# Design review: a helical minibinder against TsaE

A leucine projecting from a glycine-rich loop marks this site on TsaE, the tRNA threonylcarbamoyladenosine biosynthesis protein from Pseudomonadota. The 84-residue starting binder meets the site with its first and fourth helices. Every structure here is a computer model, and every effect on binding is predicted from such models, not measured.

Target sequence: MEGEYLVRDASETQALGQSFAAVVTAPAMIHLQGDLGAGKTTFIQGMVRGFGTDVAVLSPTYTLVEEYTTKKGRVHHLDLYRISGPEEVESLGLRDRCGPEDIVLIEWPDRGGQAVPIPTWKVSLEYLDTGRSVSIAKTRE

Starting binder: SIFRRFRRLMRRLYKLLKKENYDKEELEKLRKEYEEILKELKKYVDEKEYNKLYEALKAMDQKKIMDIMEELFDIVDQAELKYQ

A model of the two together, with the target as the first chain:
Amino acid sequence: MEGEYLVRDASETQALGQSFAAVVTAPAMIHLQGDLGAGKTTFIQGMVRGFGTDVAVLSPTYTLVEEYTTKKGRVHHLDLYRISGPEEVESLGLRDRCGPEDIVLIEWPDRGGQAVPIPTWKVSLEYLDTGRSVSIAKTRE
Amino acid sequence: SIFRRFRRLMRRLYKLLKKENYDKEELEKLRKEYEEILKELKKYVDEKEYNKLYEALKAMDQKKIMDIMEELFDIVDQAELKYQ
């Protein structure tokens, strides 16, 4: 699944996320990087559907964390856009979300500094004139 | 598509408003363009989503739009998903 992908709209972005979810197994720490509107949340919505859940996938921009029970494990979707620093990450209980059955998806991971664990996968999304570029890289075994 | 036009406009707005001393004439041009796009987006979003997009129009003269911009992009992506 590692590589670079071109997606033209939200539907293709979501579909790629769903395809990526098929190769992810718990435990996993997945960092999603990209500027505003690059499609991080849409990609994650595809991933959560791919992990196997029937519930509506919500954006945690204001709540900071959303949790889902899925066929592949417990999924934690964190959005660090609005945090003020690493202490706020600790208050979210991130360390308690990194167990053997857990899959953690973090938007804006750089905002959490060293309080955010080293990723098992990095997903980078970038604007293009005709869509988005998505880079998927495994960062550790 | 109208969704792509919105995202392009929002990227221009984002780049403009990141500056501490942004060009207010350019902001007014973007506001007018946003207003036109919002009229077309009305049929693709629910009332709460539309109100959020409309409040962004009012906030465009202020740093506050940067705080909500991620949500605005999410609204438009979700609308695109529903329409396809």

Substitutions are always in the binder, and each mutant is built on the best design so far, the current lead.

## 1. Glu80→Arg

Glu80, in helix 4, rests on the target's Ala10 and hydrogen-bonds to its backbone, close to the like-charged Asp9. The mutant's predicted affinity comes out far behind that of the starting design. It has no reliable binding pose, so the cause is uncertain, but any attraction to Asp9 apparently fails to make up for losing the glutamate.

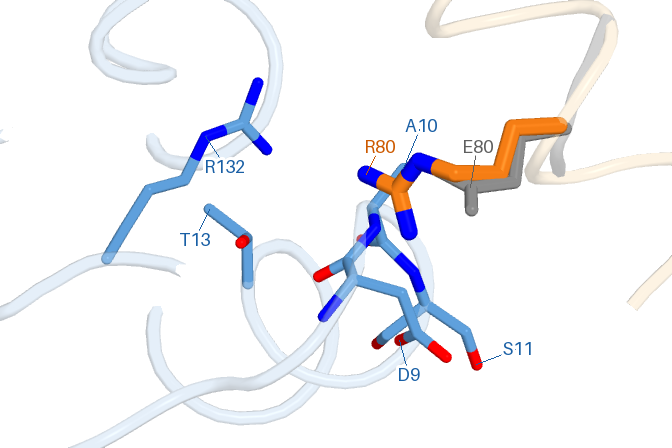
Glu80→Arg overlaid on the earlier pose, with the old side chain gray, the new one orange, and target Asp9, Ala10 and Arg132 blue. Here and below, any dashes link polar atoms that lie close in one sampled model; a bond that most other predictions lack is treated as absent in the text.

## 2. Arg11→Tyr + Asp74→Pro

Arg11, in helix 1, lies against target Tyr127, while Asp74, in helix 4, touches target Thr41 and hydrogen-bonds to Ser59. The computed binding call is a gain, and this mutant becomes the current lead.

Tyr11 keeps the Tyr127 contact and adds hydrogen bonds to the target backbone at Leu36 and Ala38. Pro74 stays on Thr41 without the Ser59 bond. Elsewhere, binder Met66 reaches Leu36, and binder Tyr14 lets go of target Asp35. The new backbone bonds may help, as may removing a charge beside Thr41, but the two effects are not separated.

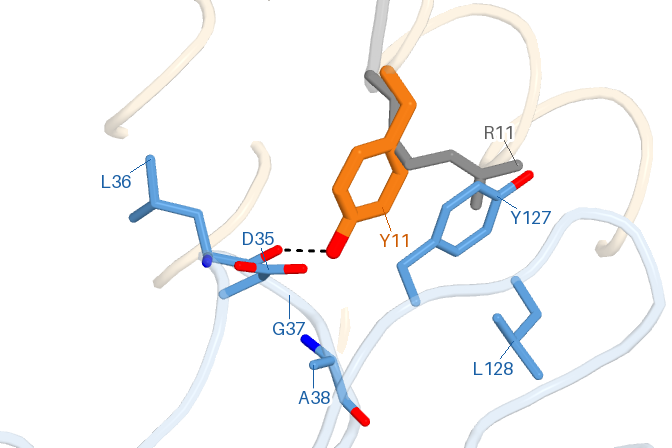
Arg11→Tyr beside target Leu36, Gly37, Ala38 and Tyr127.

## 3. Leu81→Phe

Leu81, near the end of helix 4, sits against the target's Ala10 and Ser11. The prediction flags a possible large loss of affinity. The mutant cannot be placed on the target with confidence, perhaps because a rigid aromatic ring is too bulky for this spot.

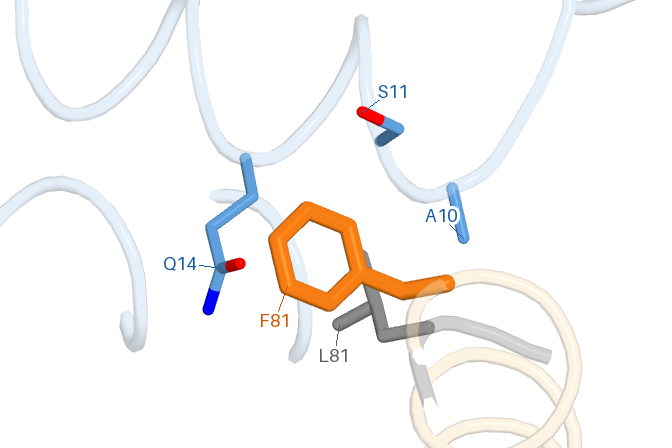
Leu81→Phe with target Ala10, Ser11 and Gln14.

## 4. Asp77→Phe

Asp77, in helix 4, forms a salt bridge with target Arg132, hydrogen-bonds to Thr42 and fits against Ala10 and Thr42. The binder with Asp77→Phe is a much weaker predicted hit than the current lead. No dependable pose emerges. Phenylalanine can supply neither the salt bridge nor the hydrogen bond, which probably accounts for the loss.

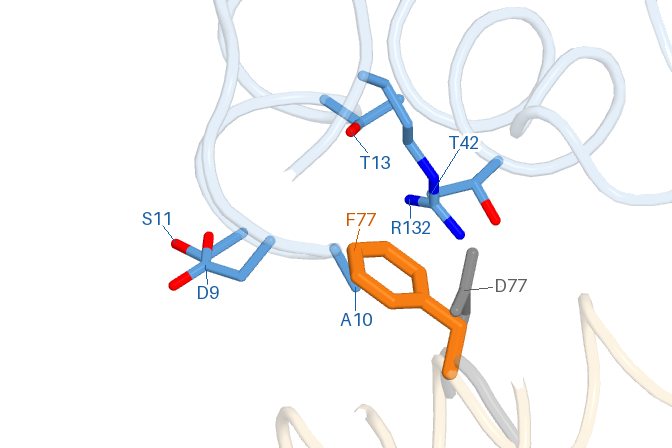
Asp77→Phe overlaid on the earlier pose, among target Ala10, Thr42 and Arg132.

## 5. Tyr11→Arg + Gln78→Met

Tyr11 bonds to the target backbone at Leu36 and Ala38 and leans on Tyr127, while Gln78, in helix 4, hydrogen-bonds to target Gln45. The pair is expected to make a far looser binder than the current lead.

Arg11 keeps only the Tyr127 contact, and Met78 just grazes Gln45. Binder Asp67 also loses its salt bridge to target Arg82. Both substitutions give up hydrogen bonds, so either could be responsible.

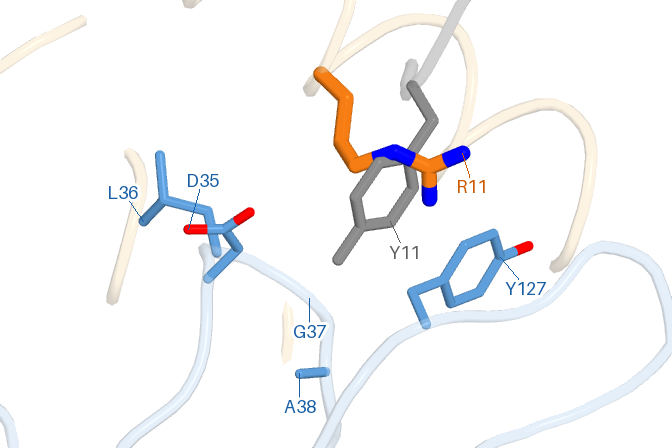
Tyr11→Arg near target Leu36, Ala38 and Tyr127.

## 6. Met66→Trp + Glu80→His

Met66, in helix 4, touches target Leu36, and Glu80 holds target Ala10 through packing and a backbone hydrogen bond. With both substitutions applied, modelled binding is sharply reduced. The pose is left undetermined. Tryptophan may crowd Leu36, or histidine may be a poor replacement for the glutamate.

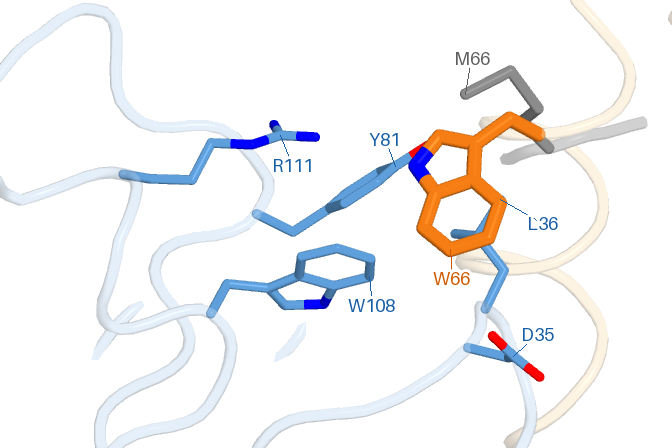
Met66→Trp overlaid on the earlier pose, near target Leu36, Tyr81 and Trp108.

## 7. Glu80→Asp

This substitution keeps the charge but shortens the side chain that touches target Ala10 and bonds to its backbone. Set against the current lead, predicted affinity comes out far behind. There is no trustworthy pose to inspect, though the result suggests that reach matters here and negative charge alone is insufficient.

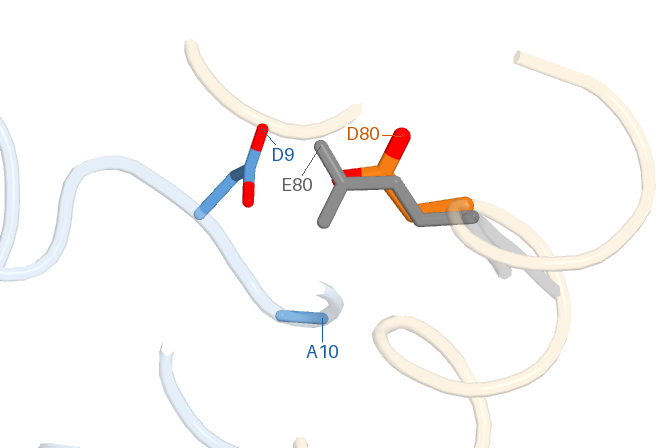
Glu80→Asp beside target Asp9 and Ala10.

## 8. Glu70→Ile

Glu70, in helix 4, lies against the target's Tyr81 and Trp108 and hydrogen-bonds to the latter, close to the acidic Asp79 and Glu107. The computed call for binding is a large loss. The model settles on no clear placement. Isoleucine would remove the charge repulsion, but it probably lacks the reach of glutamate and cannot accept the hydrogen bond.

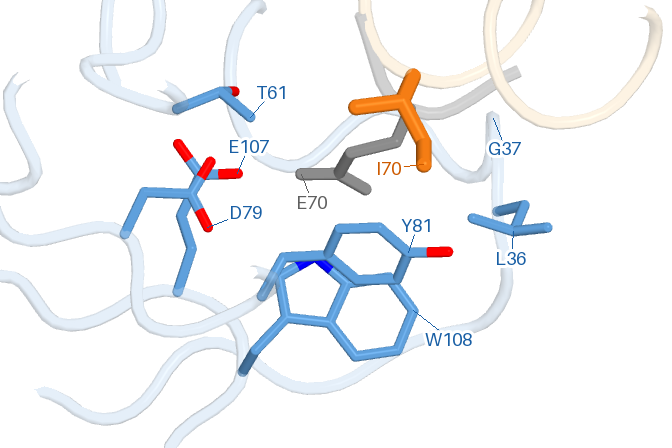
Glu70→Ile among target Asp79, Tyr81, Glu107 and Trp108.

## 9. Tyr11→Phe

Tyr11 rests on target Tyr127, and this substitution removes the hydroxyl that bonds to the backbone of Leu36 and Ala38. The mutant is flagged for a possible steep drop in predicted affinity.

Phe11 still fits against Leu36, Gly37 and Tyr127, but makes no hydrogen bonds, and binder Glu80 loses its hold on target Ala10. Ring packing alone seems insufficient without a polar link to the loop.

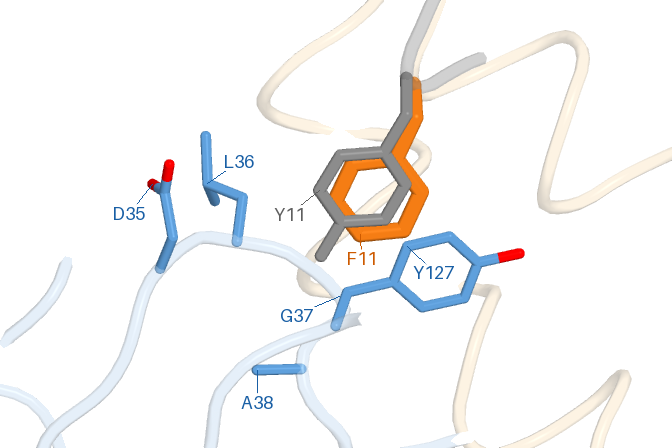
Tyr11→Phe with target Leu36, Gly37, Ala38 and Tyr127.

## 10. Leu81→Ile

Leu81, which touches target Ala10 and Ser11, is exchanged for its β-branched isomer. The model suggests that this makes a tighter binder, and the mutant becomes the current lead.

Ile81 keeps those contacts and also reaches target Gln14, which gains a hydrogen bond from binder Gln78. Since size and hydrophobicity hardly change, a better match of shape is the likely reason.

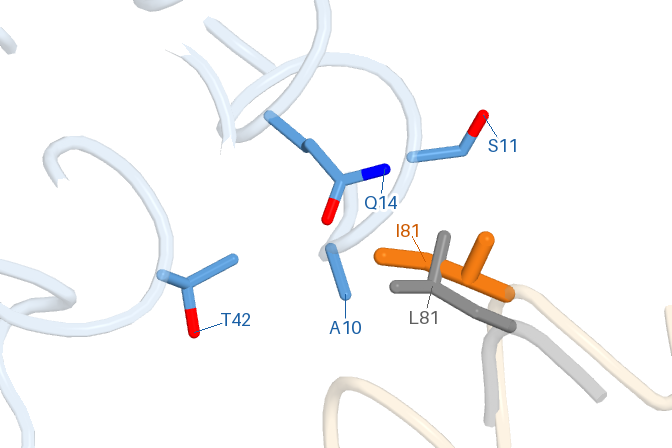
Leu81→Ile beside target Ala10, Ser11 and Gln14.

## 11. Pro74→Val + Ile81→Arg

Pro74 sits on target Thr41, and Ile81 covers target Ala10, Ser11 and Gln14. With this pair applied, binding is predicted to be greatly reduced. No credible pose is found. A long, charged arginine seems ill suited to the place isoleucine fills, but valine may share the blame.

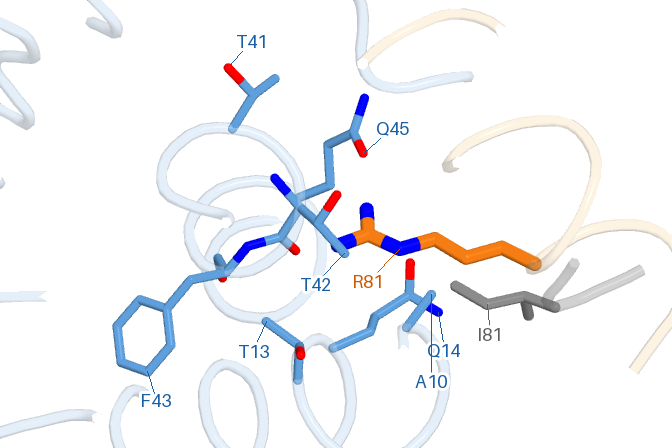
Ile81→Arg overlaid on the earlier pose, near target Ala10, Gln14 and Thr42.

## 12. Glu71→Lys

Glu71, in helix 4, forms a salt bridge with target Arg82 and both touches and hydrogen-bonds to Tyr62. The mutant's computed affinity falls far behind that of the current lead.

Lys71 finds no stable partner, and binder Tyr11 loses its bond to the target's Ala38 backbone. Reversing the charge probably turns the attraction to Arg82 into repulsion.

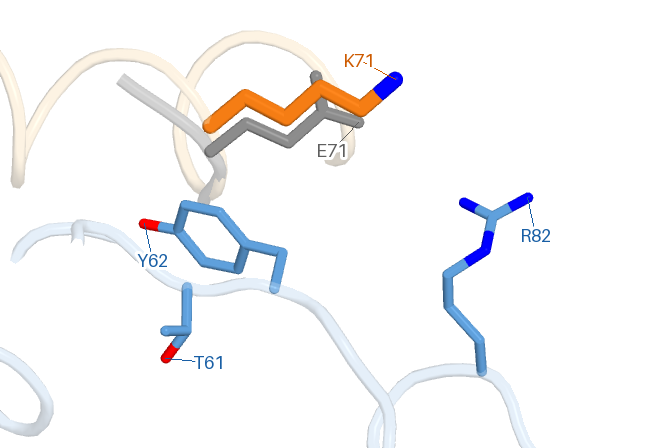
Glu71→Lys with target Thr61, Tyr62 and Arg82.

## 13. Tyr11→His + Ile81→Asp

In the current lead, Tyr11 touches target Tyr127 and bonds to the backbone of Leu36, Gly37 and Ala38, while Ile81 rests on target Ala10, Ser11 and Gln14. The predicted binding call is a heavy loss.

His11 contacts Gly37 and Tyr127 without a hydrogen bond, and Asp81 trades its packing for a bond to Ser11. Binder Gln78 leaves target Gln14 and Gln45 for the backbone of Val57. This mutant alone cannot show which substitution does the damage.

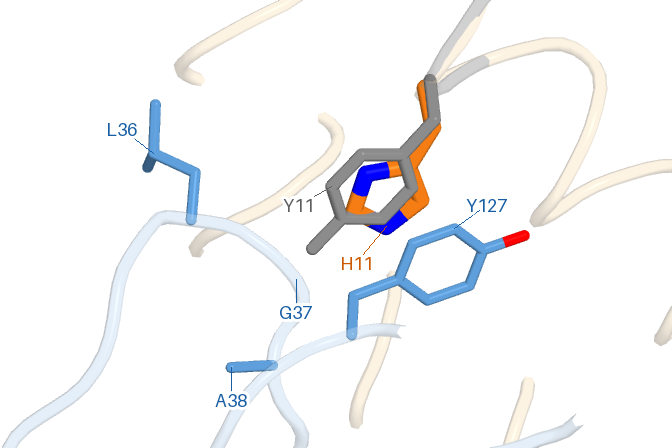
Tyr11→His in the double mutant, with target Leu36, Gly37, Ala38 and Tyr127.

## 14. Tyr11→His

Tyr11, with the same loop bonds and contact with target Tyr127, is now replaced while Ile81 stays. This binder is a stronger predicted hit and takes over as the current lead.

His11 lies against target Gly37 and Tyr127 and hydrogen-bonds to the Gly37 backbone. Binder Tyr14 regains its packing and hydrogen bond with target Asp35. The smaller ring may preserve a polar link to the loop while letting Tyr14 settle in. The comparison also points to Asp81 as the liability in mutant 13.

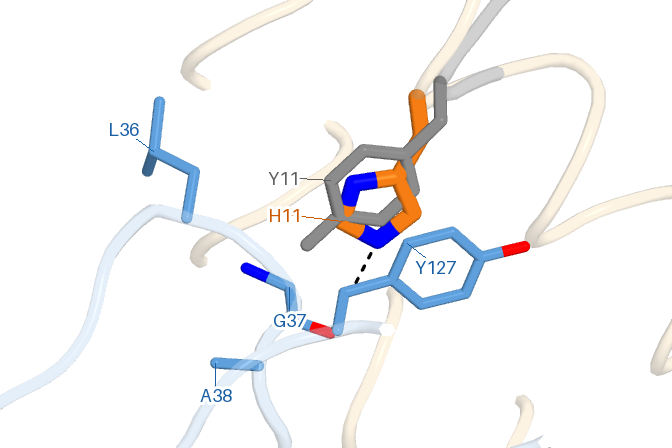
Tyr11→His alone, with target Leu36, Gly37, Ala38 and Tyr127.

## 15. Met66→Lys + Glu70→Met

Met66 touches target Leu36, while Glu70 nestles among target Leu36, Thr61, Tyr81 and Trp108 and hydrogen-bonds to the tryptophan. Together the substitutions are expected to make a much looser binder.

Both new side chains keep the packing, but the Trp108 bond disappears. So do the bond from binder His11 to target Gly37 and the salt bridge from binder Glu71 to target Arg82. New hydrogen bonds from binder Glu80 and Gln84 evidently do not compensate. The cost could come from the missing acceptor at position 70, the new charge beside Leu36, or both.

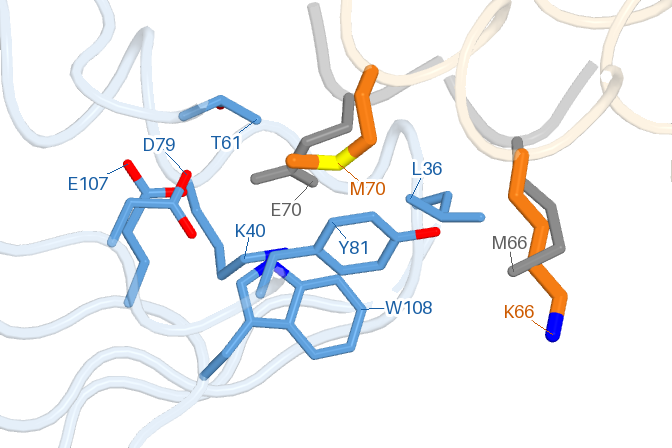
Met66→Lys + Glu70→Met among target Leu36, Thr61, Tyr81 and Trp108.

## 16. Met69→Ala

Met69, in helix 4, also presses against target Leu36. With Met69→Ala applied, modelled binding is reduced.

Alanine scarcely reaches the leucine, although binder Phe73 now contacts it. Binder His11 and Tyr14 lose their hydrogen bonds to target Gly37 and Asp35, respectively. The bulk of methionine may help keep helix 1 aligned with this loop.

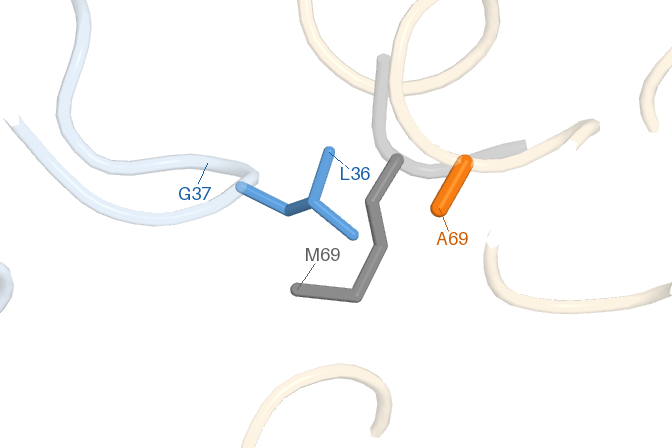
Met69→Ala beside target Leu36 and Gly37.

## 17. Glu80→Asp

In the current lead, Glu80 touches target Ala10 and sits near Asp9, without its earlier backbone bond. The mutant's predicted affinity comes out behind, by a smaller margin than in mutant 7.

Asp80 still touches Ala10, but binder Tyr14 releases target Asp35 and binder Glu70 slips off target Leu36. The local contacts do not explain these distant changes.

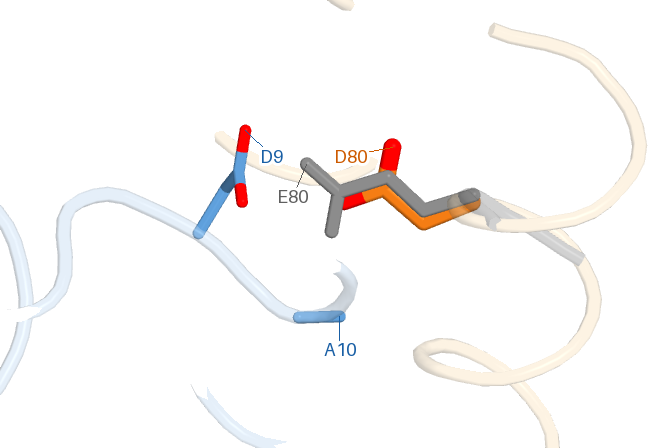
Glu80→Asp with target Asp9 and Ala10.

## The resulting design

The best design is mutant 14, which carries Arg11→His + Asp74→Pro + Leu81→Ile relative to the start. It is predicted to bind far better than the starting binder, and its interface is modelled with confidence.

Final binder: SIFRRFRRLMHRLYKLLKKENYDKEELEKLRKEYEEILKELKKYVDEKEYNKLYEALKAMDQKKIMDIMEELFPIVDQAEIKYQ

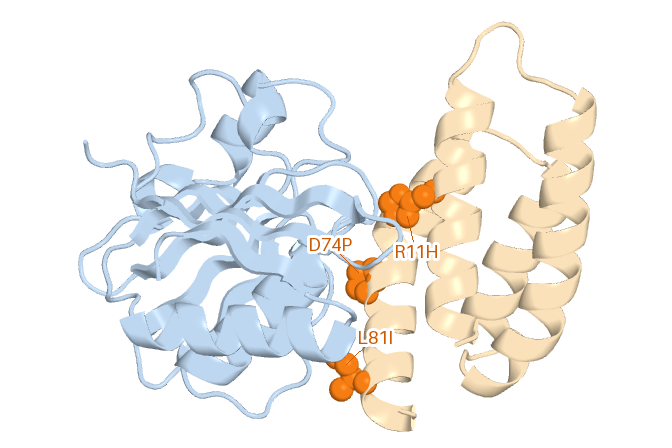
The final complex, with the target pale blue, the binder pale orange and the side chains that differ from the start as orange spheres.

## What this target wants from a binder

At the target's Leu36 loop, the predictions favor hydrophobic cover combined with hydrogen bonding to the backbone. Binder Tyr14, Met66 and Met69 surround the leucine. Position 11 does best with a ring that can hydrogen-bond, with histidine ahead of tyrosine and phenylalanine well behind.

Along helix 4, the models favor keeping the binder's acids: Glu70 against target Trp108, Glu71 against Arg82, Asp77 against Thr42 and Arg132, and the full length of Glu80 against Ala10. Binder position 81 prefers a compact hydrophobic side chain, isoleucine being the best tried. Pro74 and Gln78 are reasonable to keep, though neither position is tested alone.

The predictions argue against an aromatic or acidic residue at position 81, a charge reversal at 71 or 80, and shortening Met69 or Glu80. They also caution against replacing an acid merely because a target acid lies nearby, since every mutant that alters Glu70 or Glu80 is predicted to bind less well.